# An antibody Fv against a helical site on a Marinimicrobia transcriptional repressor

A site that mixes exposed hydrocarbon with lysines and amides poses a chemical problem: a binder must cover the nonpolar surface while leaving each polar group a partner or access to water. The target here, a transcriptional repressor from a Marinimicrobia bacterium, presents such a site to an antibody Fv. All structures and effects described are computed, with rankings drawn from interface scores rather than from experiment.

Target sequence: MRYSHQREAIKKIVQNTNCHPTADWIYNQTKKIIPNISLGTIYRNLKRLEEEGEMNTIYDGNIARYDWNTESHDHLKCKECGDLVDVHLVQEEFTSKVKRKFKFDVDNVEMTVIGTCSKHA

Starting Fv: VH: QVQLVQSGAEVKKPGASVKVSCKAFGYTFTDYFIHWVRQAPGQGLEWVGWIWIDLGFINYAQKFQGRVTMTRDTSISTAYMELSRLRSDDTAVYYCARAPLKNMDIALLDYWGQGTMVTVSS VL: DIQMTQSPSSVSASVGDRVTIACRASQSISNELNWYQQRPGKAPQLLIYAASTLHSGVPSRFSGSGSGTDFTLTINSLQPEDFATYYCQQNYGTTTTFGGGTKLEIK

Folding the sequences together gives this model.
Amino acid sequence: MRYSHQREAIKKIVQNTNCHPTADWIYNQTKKIIPNISLGTIYRNLKRLEEEGEMNTIYDGNIARYDWNTESHDHLKCKECGDLVDVHLVQEEFTSKVKRKFKFDVDNVEMTVIGTCSKHA
Amino acid sequence: QVQLVQSGAEVKKPGASVKVSCKAFGYTFTDYFIHWVRQAPGQGLEWVGWIWIDLGFINYAQKFQGRVTMTRDTSISTAYMELSRLRSDDTAVYYCARAPLKNMDIALLDYWGQGTMVTVSS
Amino acid sequence: DIQMTQSPSSVSASVGDRVTIACRASQSISNELNWYQQRPGKAPQLLIYAASTLHSGVPSRFSGSGSGTDFTLTINSLQPEDFATYYCQQNYGTTTTFGGGTKLEIK
Repeated sequence: MRYSHQREAIKKIVQNTNCHPTADWIYNQTKKIIPNISLGTIYRNLKRLEEEGEMNTIYDGNIARYDWNTESHDHLKCKECGDLVDVHLVQEEFTSKVKRKFKFDVDNVEMTVIGTCSKHA
Repeated sequence: QVQLVQSGAEVKKPGASVKVSCKAFGYTFTDYFIHWVRQAPGQGLEWVGWIWIDLGFINYAQKFQGRVTMTRDTSISTAYMELSRLRSDDTAVYYCARAPLKNMDIALLDYWGQGTMVTVSS
Repeated sequence: DIQMTQSPSSVSASVGDRVTIACRASQSISNELNWYQQRPGKAPQLLIYAASTLHSGVPSRFSGSGSGTDFTLTINSLQPEDFATYYCQQNYGTTTTFGGGTKLEIK
């Protein structure tokens, strides 16, 4: 991947947030630094980062969110605020059971547990 | 301990330039933005601009566009503001202050320098 | 640029009083408003960020509220060290701007 000063800025902005941001959020924050940047440029750079394995896309319904943590993990979603929290819930026993009961080779498991976070309980 | 230490007071004539320094201590300099804010005698705070220390992006208030230059030297953890074509209404205390990149709080000015008095007189 | 209007420009009060300072933005800034205190001859110091969150070490007699365009800083039971100038600041736009300041003086 060729170096891009704009792409490096976008990457650092995403890496320095506790949320799984949408493209619109990333666009609005990046405009604070690069006022003339377009939403199209944001999408192109996010796509390039994903293609290079530096960022994953998570789908929260029809809305794409971006995850700089590329290690496999699961999420807790608060139904009140929509926050996504990284967790490790899926165990080897789960995937083995799927293989045995359904004759299905598991490549990946993406689990989202929906509930209420401590701030809204 | 986080600290920002600025260069000493300056007296300049109209038309000259001034370069104020701001040396950072006690934190990772490249994780932050440095803002410059000035205050004319008896007046309020006026934002001049910021520099993103790591990547070198800048943003200047429109009023100073074309007269201000913000730079940094990461090897000595120092930021600089240079203001050119000085006039008497540039007389002020000039502060540096840091803001984090974290959560895009990029104008959250949590630590300030002691200020540098710049006097422009004919 | 987003304009920030503070009121009043000055207020006189006594130790122990409750004081409220207002800040109005020319457009909605969500909760992206900070408050600073500046004592005479000193640099400003951060008091409150995100409209209502106290910065570390700030006494609980300070509080901030508001969202959108209208924000307030409240000081309960004024102490001698609270006589200073207070500034609001927006961090919403592509630039940051300060209010004109409110000078809190001893009566």

Numbering is sequential along each chain and follows no antibody scheme. Binder residues are labeled heavy or light. Each mutant is made from and compared with the parent, the best design up to that point.

## The CDR-H2 tip

Heavy Leu55→His replaces a residue that rests against target Glu8, Ala9 and Lys12 and hydrogen-bonds through its backbone to target His5. The mutant ranks worse than the parent and is set aside. No reliable pose is obtained, but a polar imidazole is plausibly a poorer match than leucine for the alanine methyl and the hydrocarbon stems of glutamate and lysine.

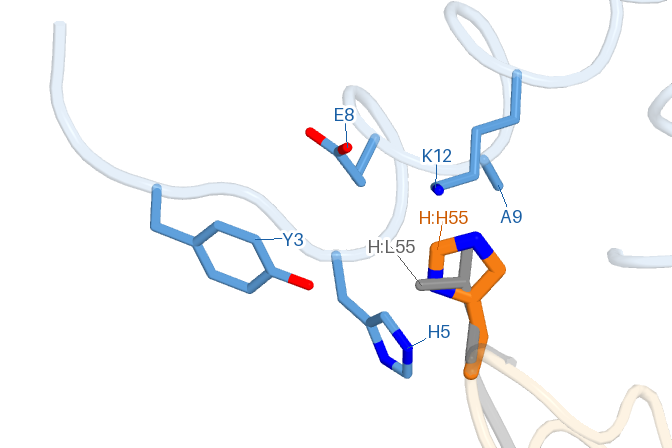
Heavy Leu55→His is overlaid on the parent's pose, with the old side chain gray, the new one orange, and target Tyr3, His5, Glu8, Ala9 and Lys12 blue. Each close-up shows one of several predicted models, with close polar atoms joined by dashes; the description keeps to bonds found in a majority of the models.

Heavy Phe57→His alters a ring that spans target His5, Ala9, Ile33 and Ile34. The calculation strongly disfavors it. The mutant's placement is uncertain, so the explanation is an inference: histidine remains aromatic, but its nitrogens are costly to remove from water on a largely aliphatic patch.

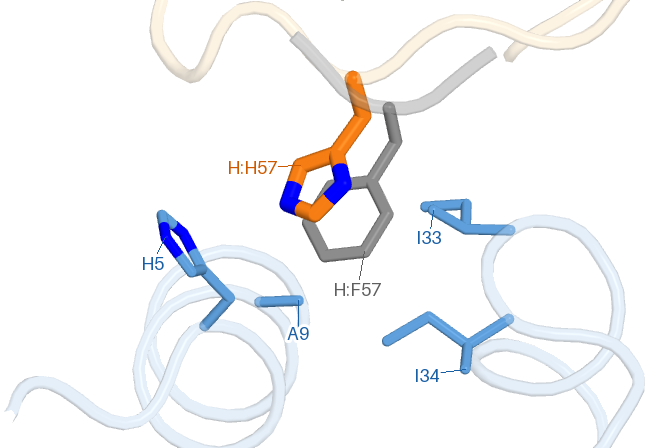
Heavy Phe57→His is shown with target His5, Ala9, Ile33 and Ile34.

## The CDR-L3 edge

Light Asn91→Ser shortens a side chain that only grazes target Lys32. It is predicted to be tolerated, ranking about level with the parent, which is retained. Serine makes the same marginal contact, and heavy Met104 gains packing against target Trp25. The amide at this position appears to contribute little.

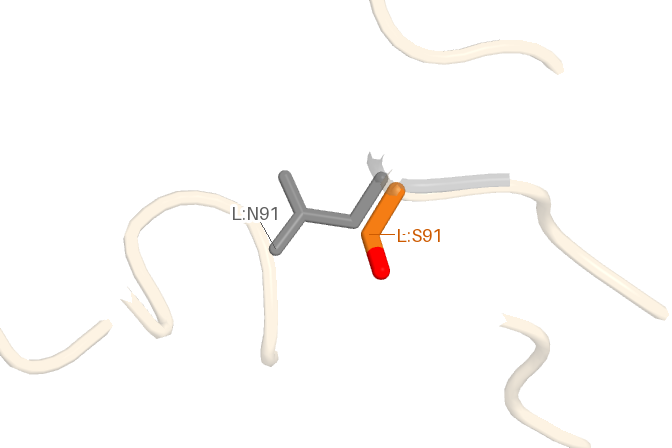
Light Asn91→Ser is shown, with no target residue near enough to draw.

Light Asn91→Ser is next combined with light Thr95→Pro, where threonine has no consistent target contact. The double mutant scores above the parent and takes its place. Neither new residue touches the target steadily, so contacts do not explain the gain. Since serine alone is neutral, proline probably contributes, by itself or together with serine, perhaps by restricting the loop's backbone.

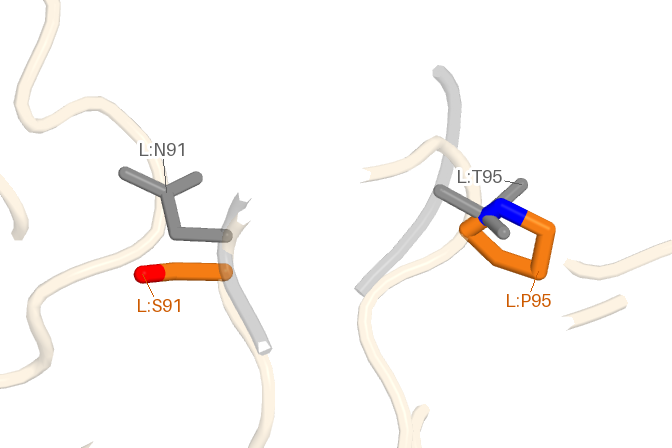
Light Asn91→Ser and Thr95→Pro are shown, with no target residue in drawing range.

## Heavy-chain loops over the target helices

Heavy Phe57→Gly removes the ring that covers target His5, Ala9, Ile33 and Ile34. This mutant ranks far worse than the new parent. It yields no dependable model of the complex; glycine presumably leaves the patch uncovered and loosens the loop. Together with the histidine result, this suggests a need for both bulk and nonpolar character.

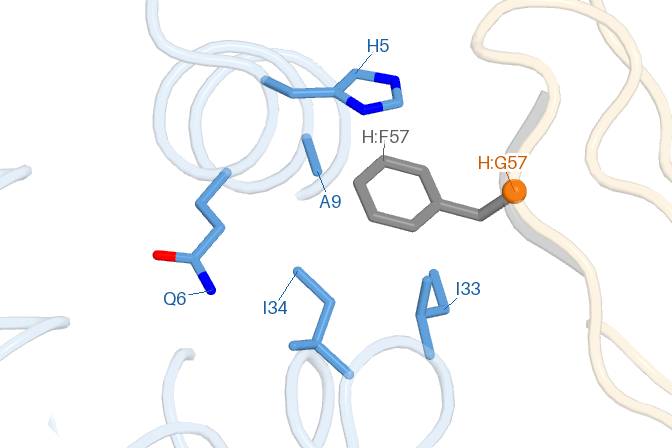
Heavy Phe57→Gly is overlaid on the parent's pose beside target His5, Gln6, Ala9, Ile33 and Ile34.

Heavy Asp54→His exchanges a residue that lies against target Lys12 and forms a salt bridge with it. The replacement is predicted to be severely damaging. Its contacts cannot be assigned with confidence, but histidine offers the lysine no negative charge, making loss of the ion pair the likely cause.

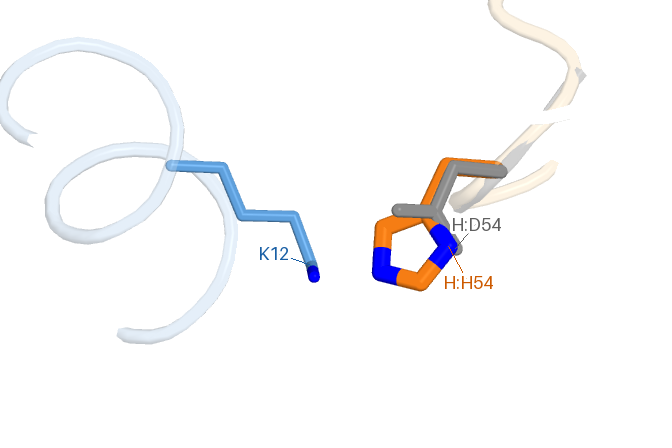
Heavy Asp54→His is overlaid on the parent's pose beside target Lys12.

Heavy Met104→Leu changes a CDR-H3 side chain lodged among target Ile13, Gln29, Lys32 and Ile33. The mutant scores far below the parent, and no trustworthy pose emerges. Because both residues are hydrophobic and similar in size, shape is the probable issue: slender, flexible methionine may reach where branched leucine cannot.

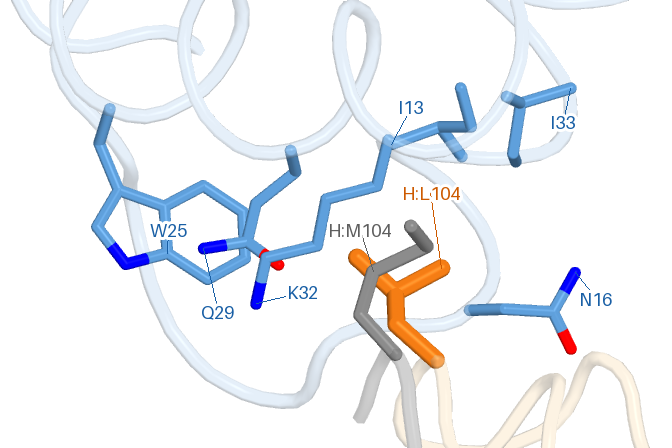
Heavy Met104→Leu is shown with target Ile13, Asn16, Trp25, Gln29, Lys32 and Ile33.

Heavy Asn103→Ser and heavy Ile106→Leu are made together. The asparagine shares a backbone-to-backbone hydrogen bond with target Asn16, while the isoleucine lightly brushes target Lys32 and Ile33. The pair is disfavored by the calculation. Leucine packs more fully on those two residues, but serine keeps only a faint contact with target Asn16, and heavy Met104 loses its packing on target Ile33. A small shift of the loop may cost more than it gains, although neither replacement can be singled out.

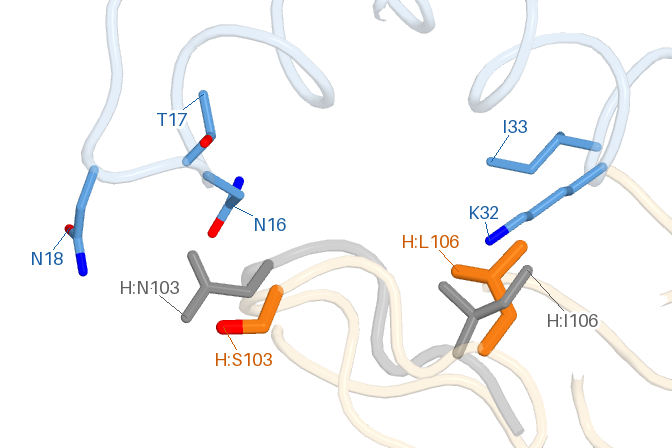
Heavy Asn103→Ser and Ile106→Leu are shown with target Asn16, Thr17, Asn18, Lys32 and Ile33.

Heavy Phe33→His, in CDR-H1, replaces a ring that leans on target Ile33. It ranks far worse than the parent. The calculation does not settle on a bound arrangement; as at heavy position 57, a smaller and more polar ring probably makes a poor cover for isoleucine.

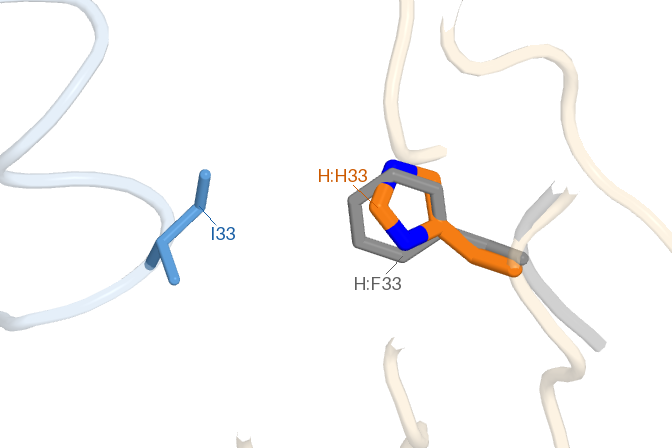
Heavy Phe33→His is shown with target Ile33.

Heavy Leu55→Phe is paired with heavy Met104→Ile. In the parent, the leucine contacts target His5, Glu8, Ala9 and Lys12, and the methionine contacts target Ile13, Gln29, Lys32 and Ile33. The combination is predicted to be highly damaging and gives no reliable geometry. Branching at heavy position 104 may again be unsuitable, and phenylalanine may crowd the helix, but their effects cannot be separated.

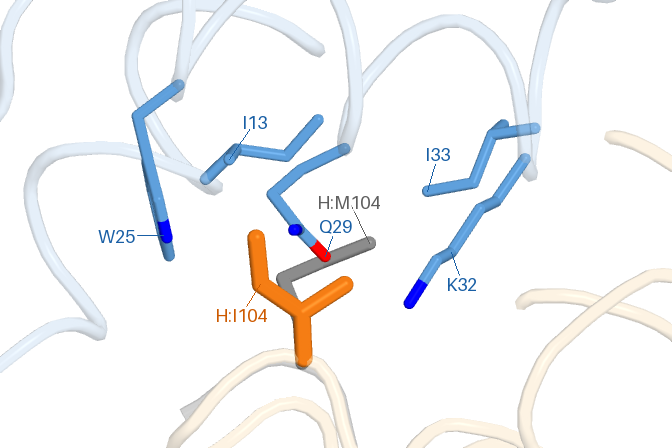
Heavy Met104→Ile is overlaid on the parent's pose among target Ile13, Trp25, Gln29, Lys32 and Ile33.

Heavy Trp50→Phe reduces the size of a CDR-H2 aromatic that packs against target Ile33. The mutant is favored by the calculation and becomes the parent. Phenylalanine itself only skims target Lys32 and Ile33, but heavy Ile106 now packs against both, and heavy Asn59 gains a hydrogen bond to the backbone of target Ile33. The smaller ring may let its neighbors settle closer to the helix.

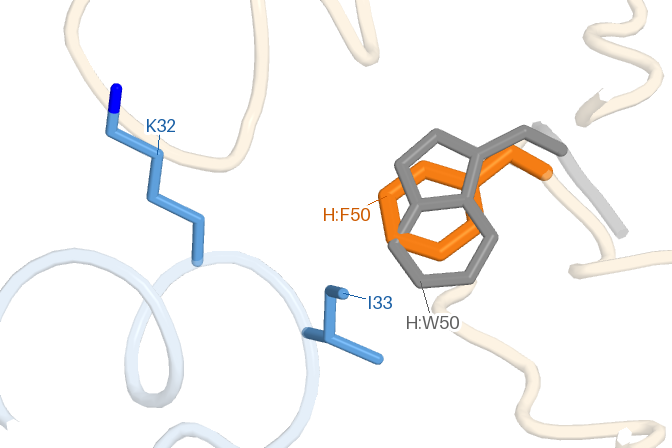
Heavy Trp50→Phe is shown with target Lys32 and Ile33.

## Side chains around the target lysines

Heavy Leu55→Ile is combined with light Tyr92→Phe. The leucine sits on target Glu8, Ala9 and Lys12, with its backbone bonded to target His5, whereas the tyrosine scarcely reaches target Lys32. This mutant scores far below the parent. It adopts a different pose, in which isoleucine has no persistent contact and phenylalanine packs against target Arg100, outside the original site, and hydrogen-bonds to it through the backbone. Branching next to the main chain may spoil the fit of CDR-H2, though neither replacement is tested alone.

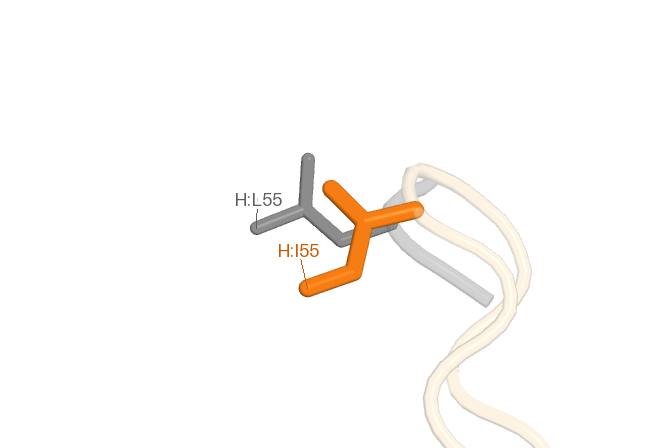
Heavy Leu55→Ile is shown with the parent superimposed on the mutant's pose and no target residue in drawing range.

Heavy Leu101→Asn places an amide where a CDR-H3 leucine lies across target Lys12 and Asn16. The calculation strongly disfavors the change. Asparagine retains only a glancing contact with target Asn16, while light Tyr92 gains a backbone hydrogen bond to target Lys32. The lost nonpolar packing seems to outweigh that added bond.

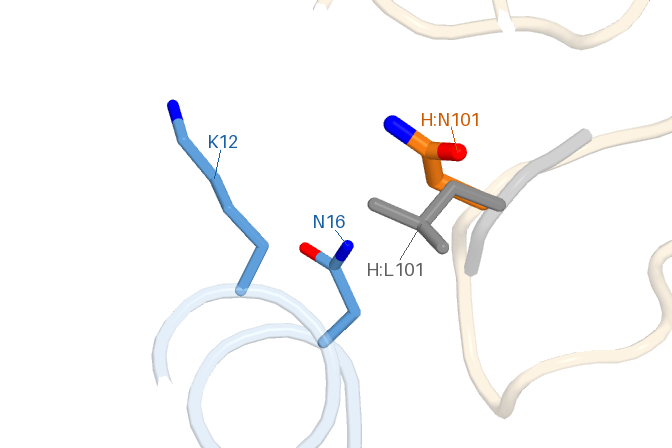
Heavy Leu101→Asn is shown with target Lys12 and Asn16.

Heavy Phe33→Tyr adds a hydroxyl to a ring resting on target Ile33, and the accompanying light Tyr92→Ala removes a ring at the fringe of target Lys32. The mutant ranks worse than the parent. Both contacts persist, and light Ser91 gains a backbone hydrogen bond to target Lys32, so the contacts leave the decline unexplained. Partial burial of the hydroxyl or lost support within CDR-L3 could be responsible.

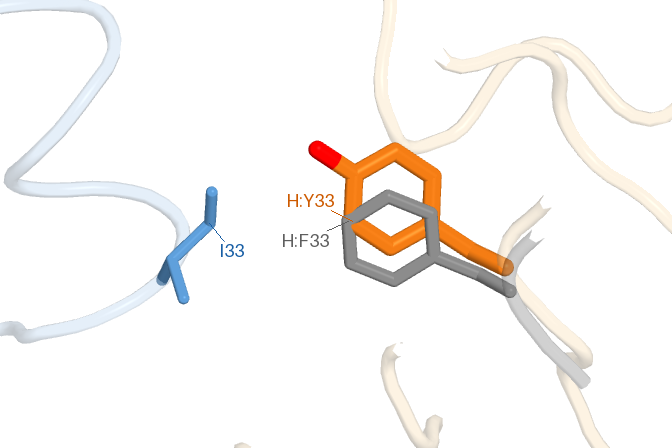
Heavy Phe33→Tyr is shown with target Ile33.

Heavy Trp52→Phe shrinks a ring that bridges target Ala9, Lys12 and Ile33. It is predicted to be severely damaging, and the complex is not confidently modelled. The breadth of the indole is probably needed to reach all these partners, whereas the tryptophan formerly at heavy position 50 packs on target Ile33 alone.

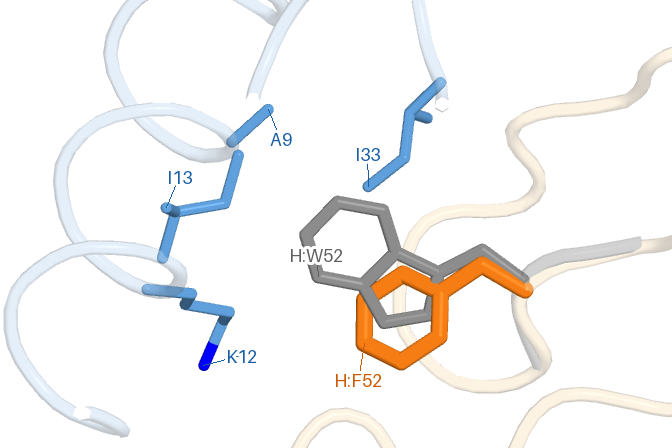
Heavy Trp52→Phe is overlaid on the parent's pose beside target Ala9, Lys12, Ile13 and Ile33.

## Charged positions in CDR-H3

Heavy Lys102→Glu reverses the charge of a residue in slight contact with target Asn16 and Asn18. The mutant ranks far worse than the parent. Glutamate still grazes target Asn16, and light Tyr92 gains a backbone hydrogen bond to target Lys32. Such small differences do not account for so large an effect, which may reflect altered loop conformation or longer-range electrostatics.

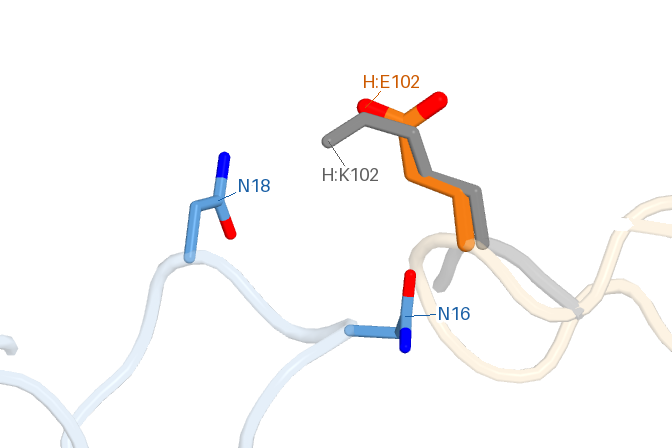
Heavy Lys102→Glu is shown with target Asn16 and Asn18.

Heavy Asp105→Asn neutralizes a side chain that has no stable contact with the target. The replacement is predicted to be strongly advantageous and is kept. Asparagine makes no stable contact either, so the benefit appears indirect. Removing the charge may ease burial of the loop or stabilize its bound shape, consistent with the penalty for adding an acid at heavy position 102.

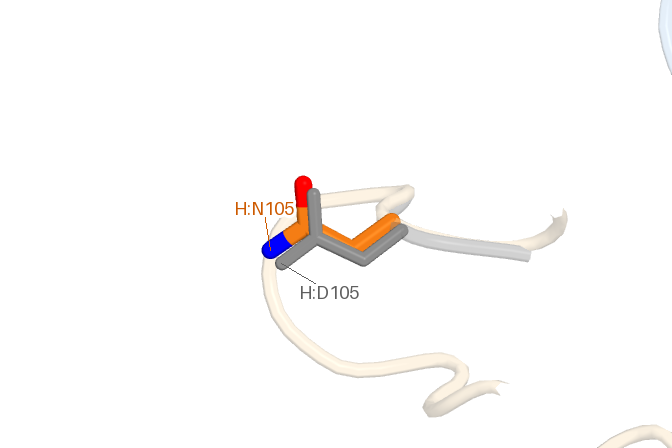
Heavy Asp105→Asn is shown, with no target residue near enough to draw.

## The whole interface

The best design carries heavy Trp50→Phe and Asp105→Asn together with light Asn91→Ser and Thr95→Pro. It ranks far better than the starting Fv, and its interface is predicted with confidence.

Final Fv: VH: QVQLVQSGAEVKKPGASVKVSCKAFGYTFTDYFIHWVRQAPGQGLEWVGFIWIDLGFINYAQKFQGRVTMTRDTSISTAYMELSRLRSDDTAVYYCARAPLKNMNIALLDYWGQGTMVTVSS VL: DIQMTQSPSSVSASVGDRVTIACRASQSISNELNWYQQRPGKAPQLLIYAASTLHSGVPSRFSGSGSGTDFTLTINSLQPEDFATYYCQQSYGTPTTFGGGTKLEIK

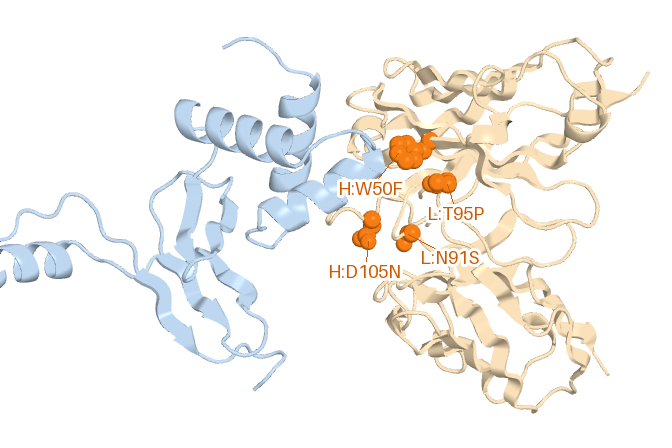
The final complex is shown with the target pale blue, the binder pale orange, and side chains that differ from the start as orange spheres.

The predictions favor a closely fitted nonpolar cover over target Ala9, Ile13, Ile33 and Ile34, supplied by the heavy chain. They prefer phenyl rings at heavy positions 33 and 57, a broad indole at 52, leucine at 55 and unbranched methionine at 104. At heavy position 50, phenylalanine is preferred to tryptophan and packs against target Ile33 in the final model.

Around this core, the favored design pairs target Lys12 with heavy Asp54 and target Lys32 with light Glu32, although only the first pairing is tested. Heavy Leu101 rests on target Asn16, and heavy Ile106 on target Lys32 and Ile33. Modelled hydrogen bonds to the target backbone run from heavy Asn103 to target Asn16 and Asn18, from heavy Asn59 to target Ile33, and from light Thr94 to target Lys32. At positions with little or no direct contact, the calculation favors heavy Lys102 and Asn105, and light Pro95 alongside Ser91.

The predictions argue against polar substitutes for the hydrophobic contacts, loss of the carboxylate facing target Lys12, and acidic residues at heavy positions 102 and 105. They also caution against treating hydrophobic side chains as interchangeable, since shape appears to matter here even when polarity is conserved.